Engineer: The target is a Bacteroidota protein annotated as containing the N-terminal domain of the ATP synthase F1 delta/epsilon subunit. Its sequence is: MKITVLTPEKEIFRGNVTSTKLPGVDGKFQILNQHGPLVAALASGSVQIVTGEGDFSYWNAKENAIQVANEVGKQIQFNISTGFVEVLNNEISLLVQGYSSL

The binder is a nanobody, numbered sequentially along its chain, and it starts as: DVQLVESGGGSVQAGGSLRLSCAASGRDFRPIAMAWFRQAPGKEREFVVAIALKYAITSYADSVKGRFTISVDNAKDTVYLQMNSLKPEDTAVYYCAAIVYDIGTGRKDPYWGLGTQVTVSS

Computed backbone of the complex, before any changes:
């Protein structure tokens, strides 16, 4: 399952994932492989991603640049204040605001 | 490049209606999802509604359910927000946002409009 995480300014993560946990407005929920079509509003809270196989790209704030890594099973976590998620055809698209790294 | 242009904002009395539109334009793009956010003075931007365009799946904020309706004209890459039974609490700048698939690069990119003012007086 592939995720793309977008802010108004930039893409902050793209890659294969095995798990995505999101702060939904009705409570935390998890997206796993073969999840059906979904649109959901996101509340303030943490996003947790577990990386899958292959390369992933991420925004490195210290280097002010997109970087590529390949680390299977890595847990990545960040905070958001609001946003929404769209899930279709085994792809996750997040548009979030108030991004901050932990 | 893709541009989002909001229109339809204005002033109305409480109980009134307004219809916002957000038109996406550009080259070699396909909108995947579109959303409305709003920001009142001194407050943080908050989610209003989103629509995933392929199956018209929607999600509304609780504060607008039953009063606001999103619709889409896929031929024009335009979404509409029908706002009924407006309250003074709905006063804000309304921003359109989109997740767009760039056909040339195969990437997903975010876009935001510049916003349109909605003012609801008692």
């Amino acid at each position: 399952m592939k995720i793309t995480v977008l802010t108004p300014e930039k893409e902050i993560f793209r890659g294969n994932v095995t798990s995505t946990k999101l702060p939904g407005v009705d409570g935390k929920f998890q997206i796993l492989n073969q999840h059906g079509p979904l649109v959901a509003a996101l509340a303030s809270g943490s996003v947790q991603i577990v990386t899958g196989e292959g390369d992933f790209s991420y925004w490195n704030a210290k280097e002010n640049a997109i970087q590529v890594a390949n680390e299977v099973g890595k847990q990545i976590q960040f905070n958001i204040s609001t946003g929404f998620v769209e899930v279709l055809n085994n792809e996750i698209s997040l548009l979030v605001q108030g991004y901050s790294s932990l | 490049d893709v541009q989002l242009v909001e229109s339809g904002g204005g002033s109305v009395q409480a109980g009134g209606s307004l219809r916002l539109s957000c038109a996406a334009s550009g080259r070699d793009f396909r909108p995947i999802a579109m959303a409305w956010f709003r920001q009142a003075p001194g407050k943080e931007r908050e989610f209003v509604v989103a629509i995933a365009l392929k199956y018209a799946i929607t999600s509304y904020a609780d504060s607008v359910k039953g009063r606001f309706t999103i619709s889409v004209d896929n031929a024009k890459d335009t979404v509409y927000l029908q706002m009924n039974s407006l309250k003074p609490e709905d006063t804000a700048v309304y921003y359109c946002a989109a997740i767009v698939y760039d056909i040339g690069t195969g990437r997903k990119d975010p876009y935001w409009g510049l916003g349109t003012q909605v003012t609801v007086s008692s």

Where does it sit?

Analyst: On a face made mostly of strands. The target's F84, L6, V39 and L95 offer hydrophobic surface, while its E11, R14, E86 and E91 supply charges. All three CDRs reach this face, as do the binder's framework residues F37, R45, F47 and W112. Every structure and binding effect we discuss is predicted by computation, not measured.

Engineer: What does I32R in CDR1 do?

Analyst: It is strongly disfavored by the calculation. The binder's I32 rests against the target's E86. Arginine forms salt bridges with E86 and E91 and a hydrogen bond to the L88 backbone, while the binder's I99 loses the target's L6. The binder's K108 already pairs with E91, so the positive charges may compete. The starting design remains the running best.

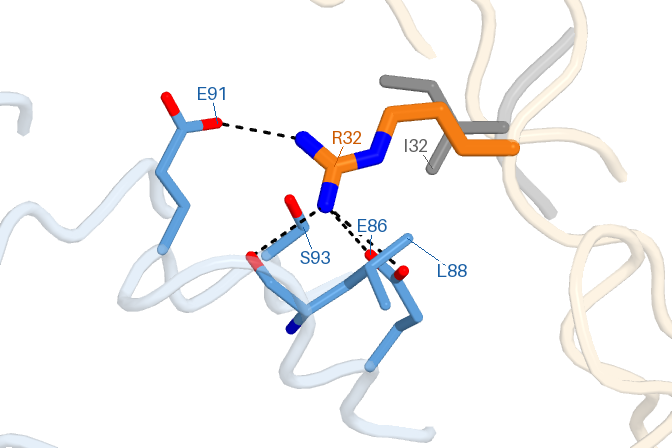
The binder's I32R near the target's E86, L88 and E91, with the old side chain gray, the new one orange and target residues blue. These views use one predicted model apiece and draw its polar contacts as dashes; a bond that most other predictions lack is treated as absent in the text.

Engineer: How about Y55P in CDR2 with R107T in CDR3?

Analyst: The calculation heavily disfavors the pair. Proline keeps the tyrosine's contact with the target's P37 but not with L88, which the binder's K54 also loses. Threonine gives up the arginine's salt bridge to the target's E11 and only grazes R14. Either mutation could be responsible.

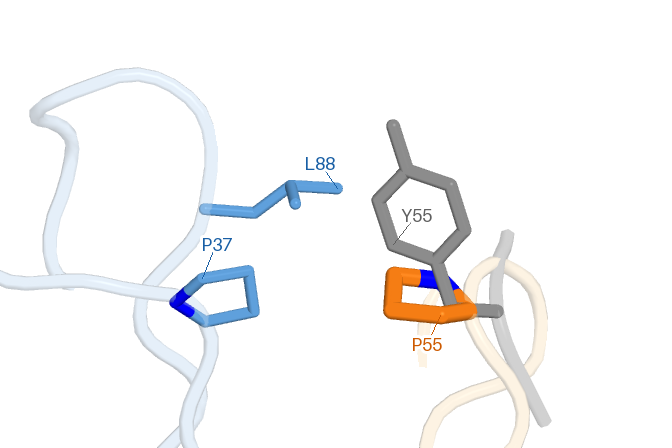
Y55P beside the target's P37 and L88.

Engineer: And I99F, in CDR3?

Analyst: It is sharply disfavored. Isoleucine nestles among the target's L6, F84, S93 and L95, whereas the phenylalanine design yields no reliable pose. The ring may be too bulky, though there are no trustworthy contacts to check that against.

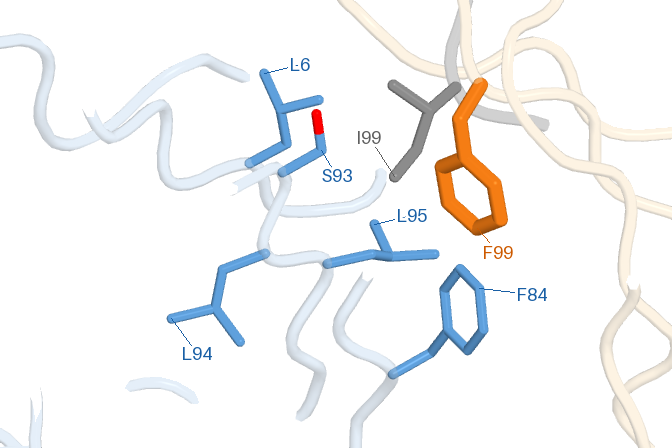
I99F with the target's L6, F84, S93 and L95.

Engineer: What happens with K108I, also in CDR3?

Analyst: The calculation disfavors it by a wide margin. Lysine touches the target's T4, pairs with E91 and hydrogen-bonds to S93. Isoleucine trades these for a backbone hydrogen bond to R14, and the binder's I99 slips off L6. Leaving E91 without a positive partner is a plausible cost.

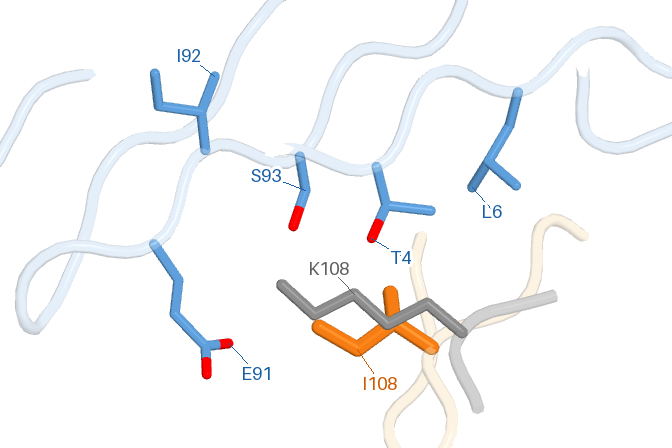
K108I near the target's T4, E91 and S93.

Engineer: What about I99V?

Analyst: That design is disfavored too, though less severely. Valine, one carbon smaller, still reaches the target's L6 and L95 but loses F84 and S93. It probably underfills the space that isoleucine occupies.

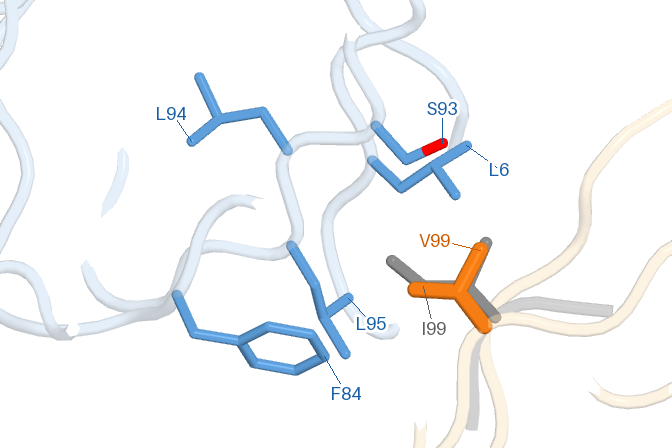
I99V among the target's L6, F84, S93 and L95.

Engineer: How do A33S in CDR1 and K54V in CDR2 fare together?

Analyst: They are disfavored by the calculation. Serine keeps the alanine's contact with the target's F84 but loses E86, and valine touches L88 as lysine does. Gains elsewhere, including hydrogen bonds to the target's S81 and T82, do not compensate. A hydroxyl beside F84 or the loss of a positive charge could hurt, but this design cannot separate them.

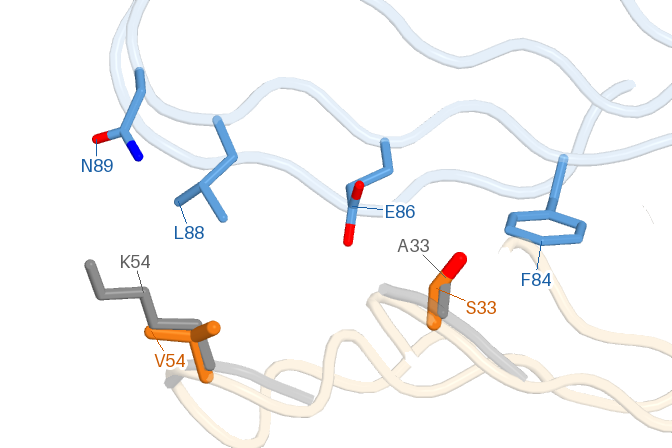
A33S and K54V with the target's F84, E86 and L88.

Engineer: What of I57Q in CDR2?

Analyst: The calculation favors it, so it becomes the running best. Isoleucine lies against the target's P37 and V39, while glutamine only brushes P37, L38 and V39. The contacts do not explain the gain, although a polar side chain may be more comfortable at this edge of the site.

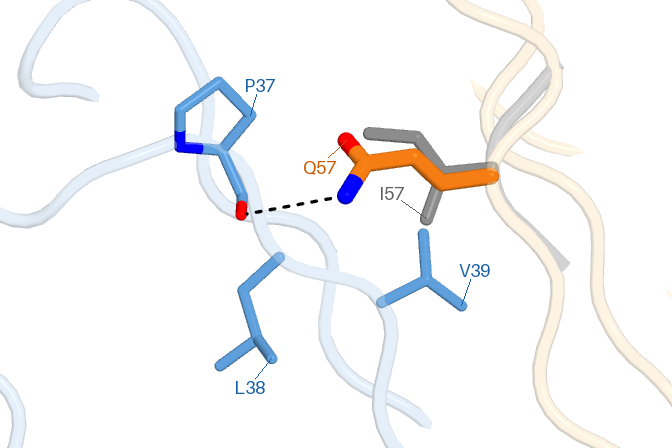
I57Q alongside the target's P37, L38 and V39.

Engineer: And P110A in CDR3?

Analyst: It is favored, and joins Q57 in the running best. Proline contacts the target's L6 and T7, whereas alanine contacts L6 and L95, and the binder's I99 lets go of L6. Removing the proline ring may let the loop settle differently against these leucines.

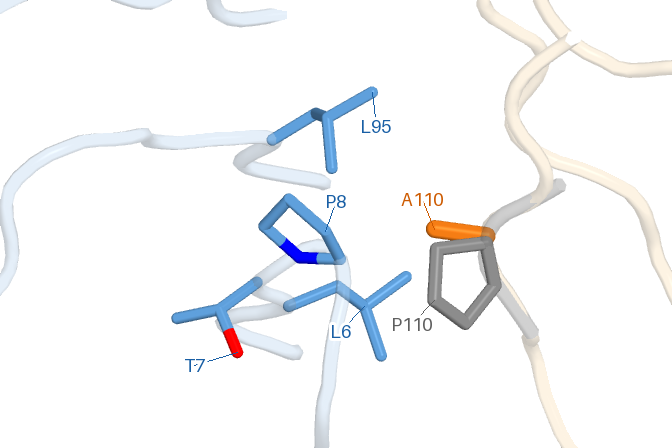
P110A near the target's L6, T7 and L95.

Engineer: What does K108G do to that design?

Analyst: It is strongly disfavored by the calculation. With glycine there is no dependable pose. The lysine's links to the target's T4, E91 and S93 have no side chain to replace them, and CDR3 may also become too flexible.

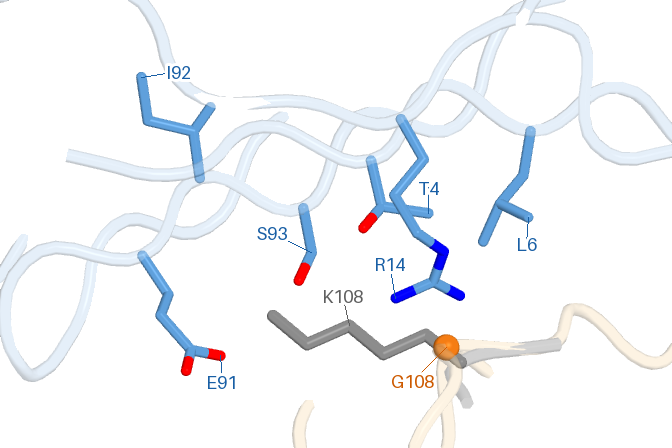
K108G with the target's T4, E91 and S93.

Engineer: How about A35G in CDR1 plus T58R in CDR2?

Analyst: The calculation is essentially indifferent, and the running best stands. Glycine loses the alanine's contact with the target's F84, while position 58 just skims V39 as either threonine or arginine. The methyl group at 35 may be dispensable, unless the two mutations offset each other.

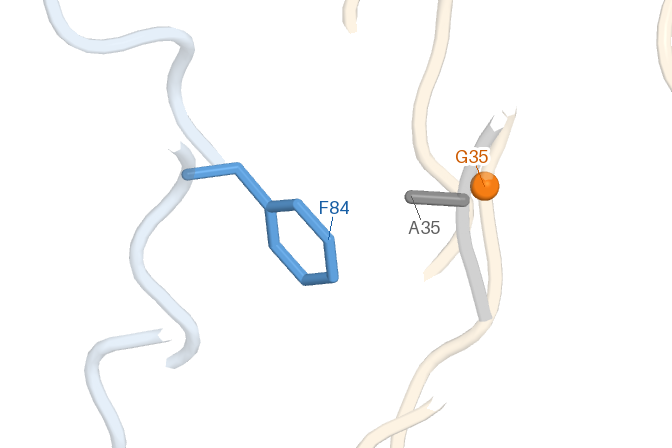
A35G next to the target's F84.

Engineer: And A50S in CDR2 with R107Q?

Analyst: This pair is heavily disfavored. Serine touches the target's F84 as alanine does. Glutamine replaces a like-charge approach to the target's R14 with a hydrogen bond, and the binder's K108 and D109 also gain bonds to R14. Those changes look helpful, so the contacts leave the result unexplained. Burying a hydroxyl against F84 is one possible cost.

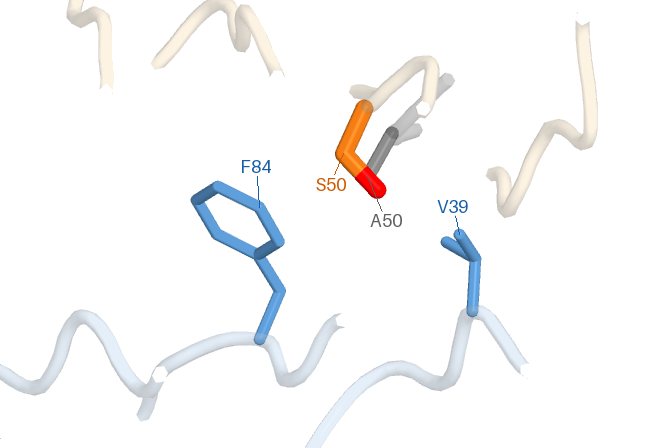
A50S near the target's V39 and F84.

Engineer: What if I32R and K108I are made together?

Analyst: The combination is favored by the calculation and becomes the running best, although each mutation alone is strongly disfavored in the starting design. R32 keeps the isoleucine's contact with the target's E86, adds L88, forms salt bridges with E86 and E91, and hydrogen-bonds to the backbones of L88 and E91. I108 gives up the lysine's bonds to E91 and S93, but still touches T4 and makes a backbone hydrogen bond to R14.

A reasonable inference is that arginine takes over as the partner of E91, without a lysine competing. Q57 and A110 are now present too, so they may contribute to the reversal.

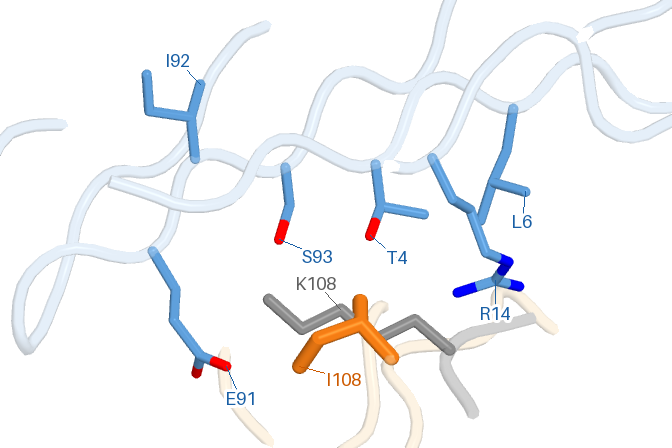
K108I with the target's T4, R14, E91 and S93.

Engineer: What comes of A52L in CDR2 with I99F?

Analyst: The calculation disfavors it severely. Leucine extends the alanine's contact with the target's V39 to P37 and E86. Phenylalanine keeps F84 and L95 and adds E86, S93 and L94. Meanwhile, the binder's A33 loses F84, K54 loses L88, and R32 loses its bond to the E91 backbone. The added bulk seems to displace neighbors, which fits the earlier I99F result, though A52L may share the blame.

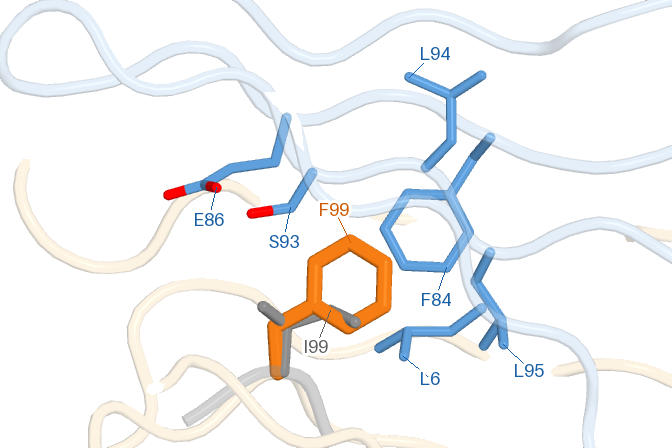
I99F among the target's F84, E86, S93, L94 and L95.

Engineer: And A110L?

Analyst: It is neither favored nor disfavored to any real degree, so alanine stays. Leucine touches the same target residues, L6 and L95. Nearby contacts reshuffle, with the binder's I99 exchanging L95 for S93. There appears to be room for a larger hydrophobic group, but no reward for it.

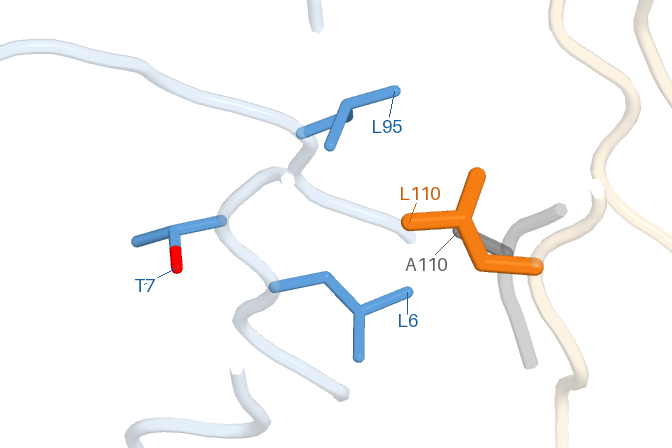
A110L beside the target's L6, T7 and L95.

Engineer: How does A35N do?

Analyst: It is disfavored by a large margin. Asparagine still meets the target's F84, but the binder's R32 and A33 lose packing against E86, and R32 loses its bond to the E91 backbone. Since glycine is tolerated here alongside T58R, the likely trouble is a larger, polar group in a tight hydrophobic spot.

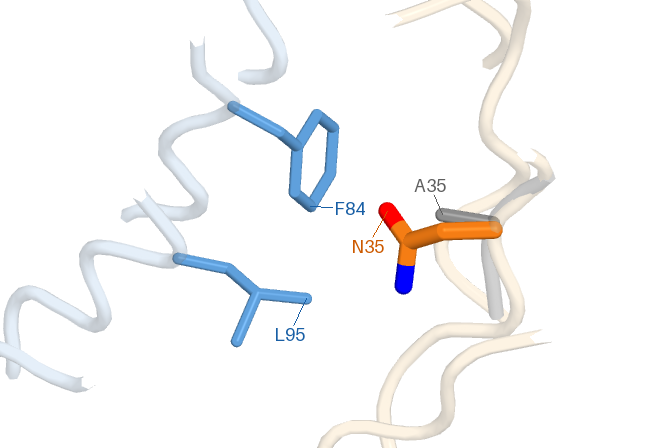
A35N with the target's F84 and L95.

Engineer: What about Y55K with A110T?

Analyst: The calculation strongly disfavors them. Lysine keeps the tyrosine's contact with the target's P37, and threonine keeps the alanine's with L6 and L95. Elsewhere, the binder's R32 loses its L88 packing and its E91 backbone bond, and S59 loses the target's A41. Removing the aromatic ring or putting a hydroxyl between leucines could be the cause, but neither is isolated.

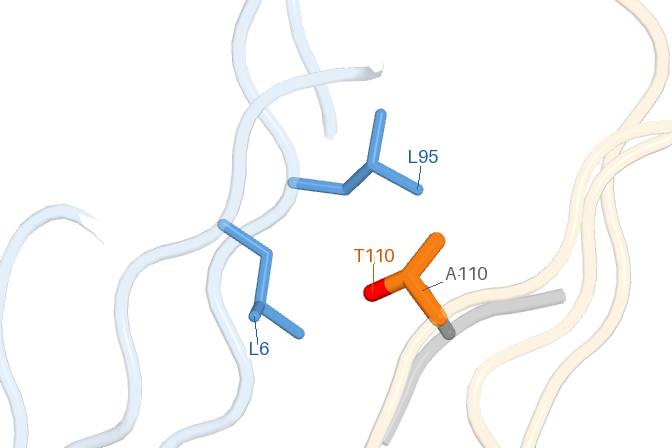
A110T near the target's L6 and L95.

Engineer: Which design is best overall?

Analyst: The one carrying I32R, I57Q, K108I and P110A. The calculation favors it greatly over the start, and its predicted interface is confident. Its sequence is: DVQLVESGGGSVQAGGSLRLSCAASGRDFRPRAMAWFRQAPGKEREFVVAIALKYAQTSYADSVKGRFTISVDNAKDTVYLQMNSLKPEDTAVYYCAAIVYDIGTGRIDAYWGLGTQVTVSS

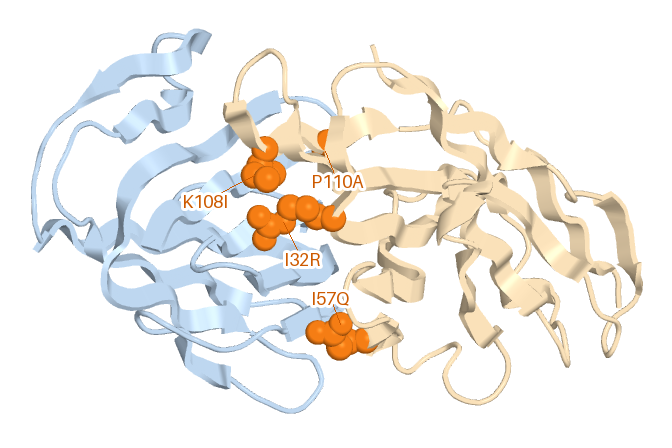
The whole final complex, with the target pale blue, the binder pale orange and the side chains that differ from the start as orange spheres.

Engineer: So what does this target want from a binder?

Analyst: The predictions favor a close-fitting nonpolar surface around the target's F84, built from small residues at binder positions 33, 35 and 50, the framework's F37 and F47, and isoleucine at 99. Both valine and phenylalanine do worse at 99. Against the target's L6 and L95, alanine at 110 is preferred to proline, and leucine serves about equally well. The binder's W112 also covers L95, along with P8.

For the target's E86 and E91, the predictions favor arginine at 32 together with isoleucine at 108, so those positions are best changed as a pair. Glutamine is preferred to isoleucine at 57, on the edge of the site. The binder's Y55 and R107 are sensible to keep, though their replacements only appear alongside other mutations.

The things to avoid are extra bulk or polar groups near the target's F84, and leaving E91 without a positive partner. Added contacts alone are a poor guide, since several designs gain them and are still disfavored.